# Refining a nanobody against a DUF5615 protein

The target is a bacterial DUF5615 domain-containing protein, or possibly one domain of it. Its binding site centers on a helix near the C-terminus, where charged and hydrophobic side chains sit side by side, and extends to a neighboring strand.

Target sequence: MKIYADENIERSIVEGLRRRRIEVISARELGYHGKSDEFHIKKASELKAVILTHDVDFIKMAQEAKANHCGIIFSHPKNVTIGQCIRDVELIVSILTDEDMQNHIEFL

Starting nanobody: EVQLVESGGGLVQAGGSLRLSCAASGSVSSKSYWGWYRQAPGKQRVVVASILSNGRPLYSNSVKGRFTISRDNAKNTVYLQMNSLKPEDTAVYYCWLANENLNDYWGQGTQVTVSS

Folding the sequences together gives this model.
């Protein structure tokens, strides 16, 4: 399972996941600042990656558009710490399959 | 430190049920992660069920619909209800606890043997 981290995901989360041998594609590292949520959904789908995001508007657009996606993990920074986010994502990656994540949203 | 003690393992016929328990000694946060892993002979230890930081359970596809993880915060205990057991569920089952500081604690394991 690959993770596509949007540009708002903390650098420390990306690094923490990589230390746990999780493949993470960072929109920030690719220079995708200012891209629309629709751009990110399409890019993550092309990469067959699960989206990791803090942005609730991104989830709303994906649900309303009924766009196919490879999965979304939503983390609200007020609900989980950086360490909790890393651990929750690690458990999701270890327990759920790519098939389980198809068009699925995990709320952290 | 935290110590984990599993109980409830044993020998059961296929189709049967077992309930595993794991009690933690020491201080356990309500935000701690609980899980059950298993290791069959000659294989790697794998996760079968876990509770996320928000309290939501996740299950591997091999046990989904048959196993139920739950916890009792008042007793610092996690449970695994195992129904419709199959010979392939035969393994040593390990209780796992992690705090939000990413410190992991493991039980010594309890043997579950499912005969055909």
């Amino acid at each position: 399972m690959k993770i596509y981290a949007d540009e708002n995901i903390e650098r420390s989360i990306v690094e923490g996941l990589r230390r746990r041998r999780i493949e993470v594609i960072s929109a920030r590292e690719l220079g995708y600042h200012g891209k629309s949520d629709e751009f990110h959904i399409k890019k993550a789908s092309e990469l067959k990656a699960v989206i990791l995001t803090h942005d609730v508007d991104f989830i709303k657009m994906a649900q309303e558009a009924k766009a196919n996606h490879c999965g979304i993990i939503f983390s609200h920074p007020k609900n989980v710490t950086i360490g909790q986010c890393i651990r929750d994502v690690e458990l999701i990656v270890s327990i759920l399959t790519d098939e389980d994540m198809q068009n699925h949203i995990e709320f952290l | 430190e935290v110590q984990l003690v599993e109980s409830g393992g044993g020998l059961v016929q296929a189709g049967g049920s077992l309930r595993l328990s794991c009690a933690a000694s020491g201080s356990v946060s309500s935000k701690s992660y609980w899980g059950w892993y298993r290791q069959a002979p000659g294989k790697q230890r794998v996760v079968v069920a876990s509770i996320l930081s928000n309290g939501r359970p996740l299950y591997s596809n091999s046990v989904k619909g048959r196993f139920t993880i739950s916890r009792d915060n008042a007793k610092n205990t996690v449970y695994l209800q195992m129904n419709s057991l199959k010979p392939e569920d035969t393994a040593v089952y390990y209780c796992w606890l992690a705090n939000e500081n990413l410190n992991d604690y493991w039980g010594q394991g309890t043997q579950v043997t499912v005969s055909s």

Residues are numbered sequentially along each chain, without an antibody numbering scheme. All structures and outcomes here are computed, and none has been confirmed by experiment.

Initially, the nanobody's Y33 in CDR1 and S53 in CDR2 hydrogen-bond to the target's D88. Its CDR3 residues W96, L102 and D104 surround the target's R87, while V47, S50, L52 and L58 cover the target's L91, I92, S94 and I95. Each variant below makes several replacements in the running best and is compared with it.

## S53D, W96F and D104Q

This variant is a much poorer predicted binder. The model cannot place it reliably, so explanations rest on the original contacts. Aspartate at 53 would face the like charge of the target's D88, phenylalanine offers less surface to its R87 and L91, and glutamine cannot preserve the salt bridge to R87.

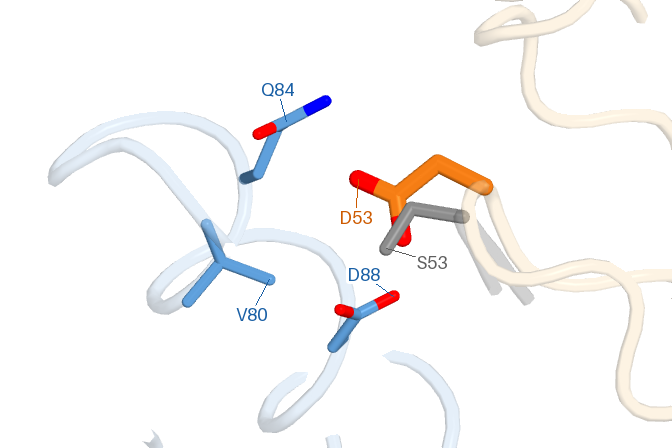
S53D, laid onto the earlier design's pose near the target's V80, Q84 and D88, with the old side chain gray, the new one orange and target residues blue. These views use one predicted model apiece and draw its polar contacts as dashes; a bond that most other predictions lack is treated as absent in the text.

## L52Y, W96F and E100Y

Predicted affinity is far lower, again without a dependable pose. Tyrosines replace the residues that rested against the target's L91 and Q84, and may be too bulky there. W96F is common to both variants so far, which makes it suspect without proving it responsible.

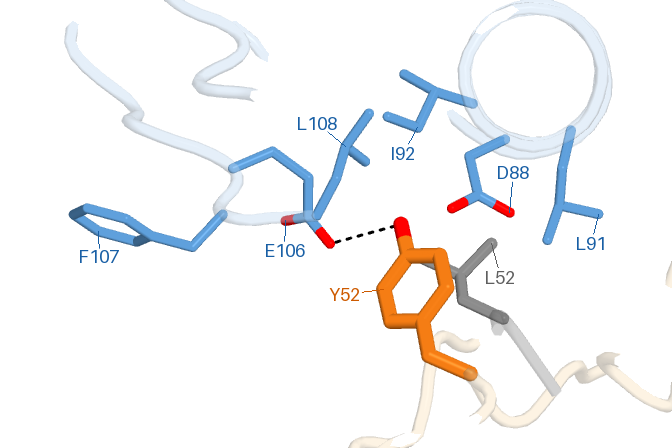
L52Y beside the target's D88, L91, I92 and E106.

## Y33Q and L102F

The pair comes out ahead in the prediction and becomes the running best. Glutamine keeps tyrosine's hydrogen bonds to the target's D88 and Q84 backbone with less bulk. F102 retains the backbone hydrogen bond to the target's R87, though it no longer packs against that residue.

Elsewhere, the nanobody's K31 reaches the target's N79 backbone and L52 meets its D88. The slimmer glutamine may let the loops settle closer, but the two replacements are not tested separately.

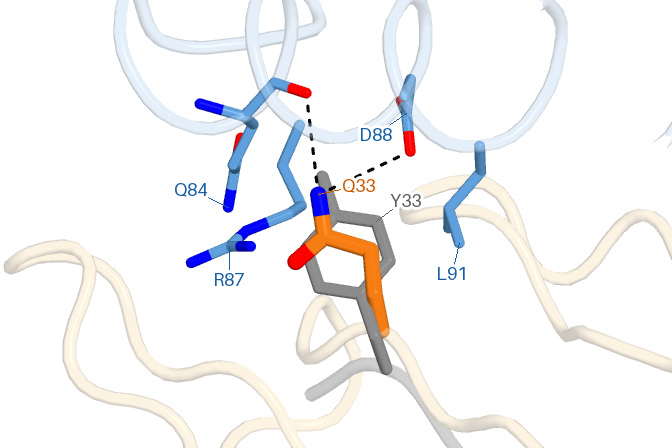
Y33Q among the target's Q84, R87, D88 and L91.

## Q33K, S53G and F102L

These replacements are expected to hurt. Lysine forms a salt bridge with the target's D88 but gives up the Q84 backbone bond and the L91 contact. Glycine loses serine's hydrogen bonds to D88, while L102 keeps its backbone bond to the target's R87. The new charge pair apparently cannot offset the losses.

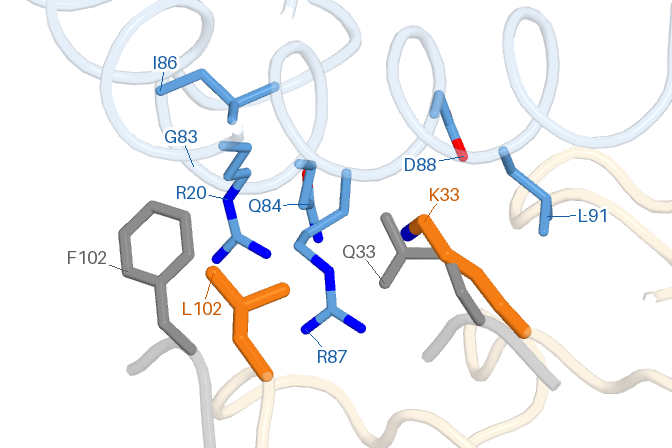
Q33K and F102L with the target's G83, Q84, R87 and D88.

## L58M, Y59V and F102W

This variant falls far behind in the prediction. M58 adds contact with the target's L96 and W102 with its I86, while position 59 remains peripheral. The contacts do not explain the drop, a reminder that touching more residues need not mean fitting better.

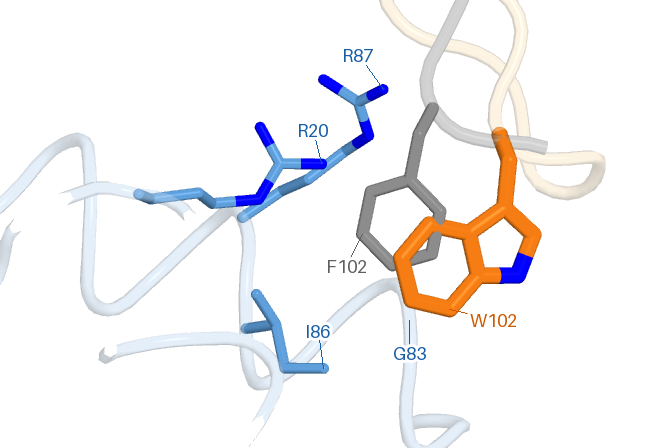
F102W near the target's R20, G83, I86 and R87.

## S53A, N54R and F102L

Predicted affinity is higher, and all three are carried forward. Alanine loses serine's side-chain hydrogen bond to the target's D88 but, unlike glycine earlier, keeps the backbone bond and the contact with Q84. The hydroxyl therefore seems dispensable.

R54 trades a hydrogen bond to the target's F107 backbone for one to L108, and lies against N79 and V80. The restored L102 again packs against the target's R87.

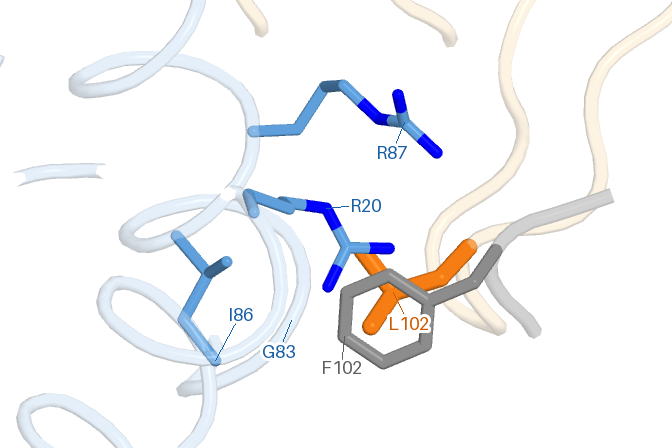
F102L beside the target's R20, G83, I86 and R87.

## S50A, R54N and A98S

This is a better predicted binder and takes over as the running best. In CDR3, S98 adds a hydrogen bond to the target's R87, which alanine only touched. A50 keeps the contact with the target's L91, and a methyl group plausibly suits that leucine better than a hydroxyl. N54 returns to the target's F107 backbone. Any of the three could contribute.

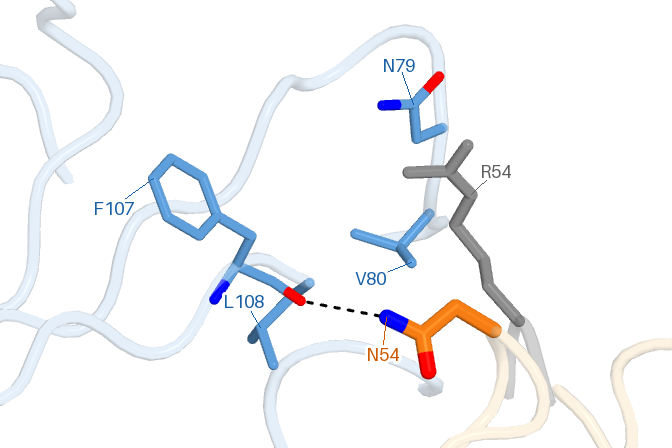
R54N with the target's N79, V80, F107 and L108.

## Q33R, A53N and D104G

Predicted affinity drops sharply. Like lysine, R33 pairs with the target's D88 at the expense of the Q84 backbone bond and L91 contact. N53 bonds to the target's N79 backbone instead of D88, and G104 abandons the salt bridge to R87. Anchors on the central helix are thus disturbed from all three CDRs.

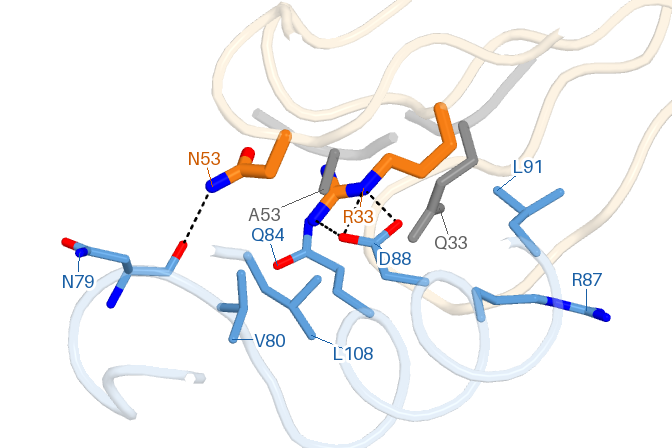
Q33R and A53N near the target's N79, Q84, R87 and D88.

## Q33D, L58Y and L102Y

The set is expected to hurt considerably. D33 forms a salt bridge with the target's R87 but sits close to the negative D88. Y58 gains a hydrogen bond to the target's E106, and Y102 bonds to its R20 and E90.

Despite these additions, the backbone bonds from nanobody positions 53 and 102 disappear, and L52 leaves the target's L91. This suggests a shifted, less favorable fit.

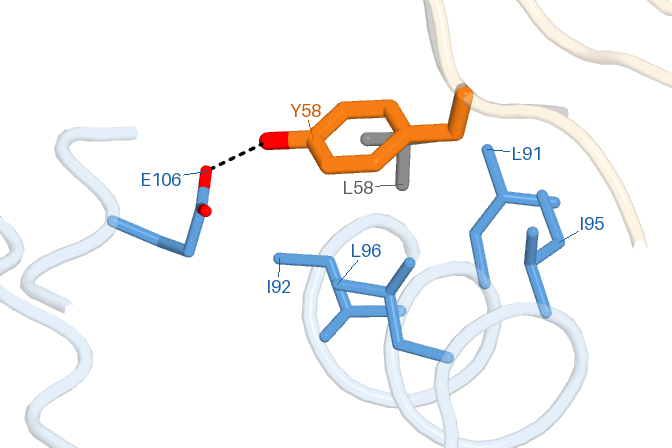
L58Y against the target's I92, I95, L96 and E106.

## S98G, L102M and D104L

The result is a much poorer predicted binder. Glycine removes a hydrogen bond to the target's R87, and leucine at 104 removes the salt bridge. M102 keeps its backbone bond but no longer lies against R87 or R20, and the nanobody's W96 also loses R87. Stripping this arginine of partners is the likely cost.

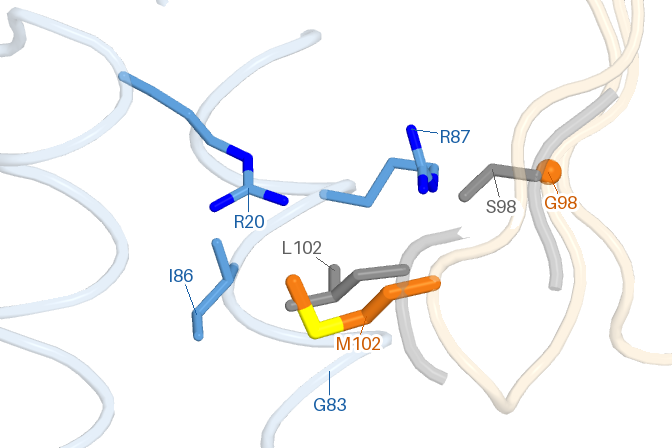
L102M and S98G around the target's R20, G83 and R87.

## Q33Y and A53S

Restoring these two starting residues puts the variant far behind in the prediction. Both hydrogen-bond to the target's D88, so the local contacts look sound. However, the nanobody's S98 no longer packs against the target's R87, and L102 loses R20. The larger side chains may hold CDR3 slightly away.

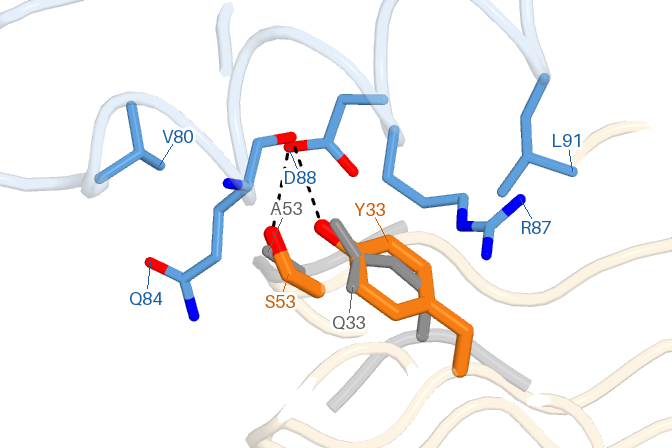
Q33Y and A53S beside the target's Q84, R87, D88 and L91.

## Q33Y, L52I and N54T

Predicted affinity is much lower. Y33 keeps glutamine's hydrogen bonds, but CDR2 loosens. I52, which branches closer to the backbone than leucine, loses the target's L91 and E106. T54 drops the bond to the target's F107 backbone, although the nanobody's R56 picks one up. A53 also loses its backbone bond to the target's D88.

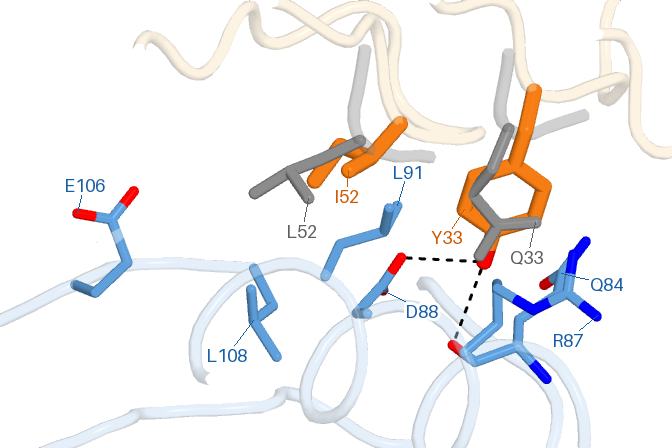
Q33Y and L52I with the target's D88, L91, E106 and L108.

## R56Y, L58F and S98G

These replacements are expected to hurt badly. Y56 forfeits the salt bridge to the target's E106, and G98 the hydrogen bond to its R87. F58 spreads onto the target's L91 and E106, but the nanobody's L52 loses L91 and A53 loses its bond to D88. As with tyrosine at 58, the ring may displace its neighbors.

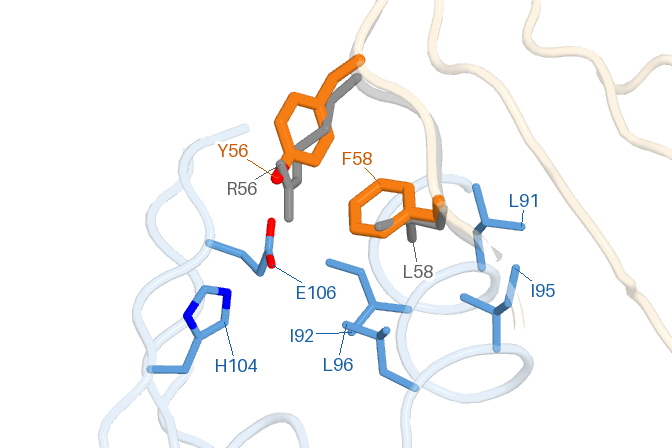
L58F and R56Y near the target's L91, I92, I95 and E106.

## Q33E, A50L and A53I

This variant comes out behind in the prediction. Glutamate resembles glutamine in shape but brings a negative charge to the target's D88 and loses the hydrogen bond there. I53 still touches the target's Q84 but lacks the backbone bond to D88. L50 extends to the target's I95, while the nanobody's L58 loses I92, perhaps through crowding.

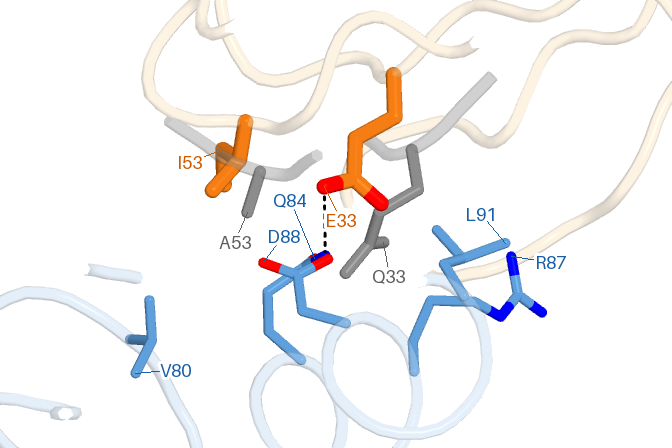
Q33E and A53I beside the target's Q84, R87 and D88.

## Q33R, L102G and N103E

The prediction shows a steep fall in affinity. R33 pairs with the target's D88 but also approaches the positive R87. G102 surrenders both its packing and its backbone bond to that arginine, and the nanobody's W96 and S98 stop packing against it too. Position 103 makes no lasting contact before or after.

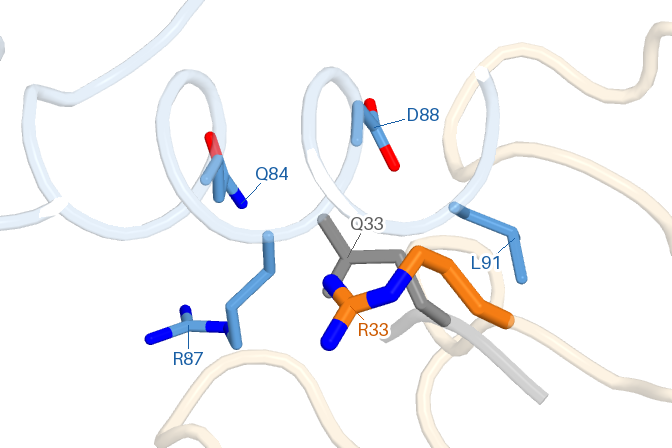
Q33R among the target's Q84, R87, D88 and L91.

## Q33Y and E100I

This is a far poorer predicted binder. I100 loses glutamate's contact with the target's Q84. Y33 preserves its hydrogen bonds, but the nanobody's L52 and A53 lose their hold on the target's D88. Every return to tyrosine has cost neighboring contacts, which fits the idea that the ring is too large, though it never changes alone.

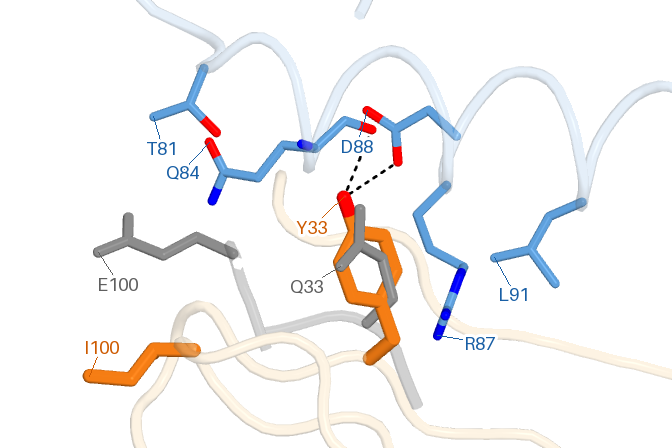
Q33Y and E100I near the target's T81, Q84, R87 and D88.

## The final design

The best design overall is the one made by S50A, R54N and A98S. It differs from the start by Y33Q, S50A, S53A and A98S, has a confidently modelled interface, and is a far better predicted binder.

Final nanobody: EVQLVESGGGLVQAGGSLRLSCAASGSVSSKSQWGWYRQAPGKQRVVVAAILANGRPLYSNSVKGRFTISRDNAKNTVYLQMNSLKPEDTAVYYCWLSNENLNDYWGQGTQVTVSS

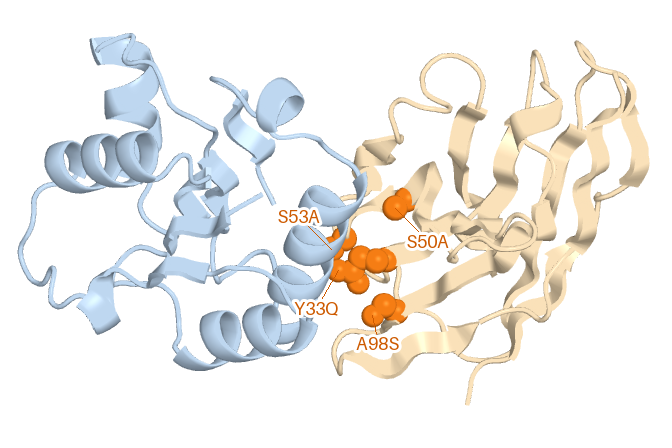
The final complex, with the target pale blue, the nanobody pale orange and side chains that differ from the start as orange spheres.

## What this target wants

Because replacements came in groups, preferences at individual positions are inferences. Around the target's R87, the predictions favor a full set of nanobody partners: an acidic D104, a small hydrogen-bonding S98, and packing from W96 and L102, whose backbone also bonds to the arginine.

At the target's Q84 and D88, they favor a slim, neutral hydrogen-bond donor at nanobody position 33 and a small residue at 53 that preserves the backbone bond, here glutamine and alanine. Every variant with a charge at 33 fares worse, probably because the target's R87 and D88 present opposite charges side by side.

Over the target's L91, I92, I95 and L96, the predictions favor compact aliphatic side chains: V47, A50, L52 and L58. At the strand, the nanobody's N54 supplies a hydrogen bond to the F107 backbone and R56 a positive partner for E106.

They disfavor removing the charge at 104, glycine at 53, 98 or 102, and aromatic rings at 33, 52 or 58. New salt bridges and broader contacts are unlikely to raise predicted affinity when they displace the existing hold on the target's R87 and D88.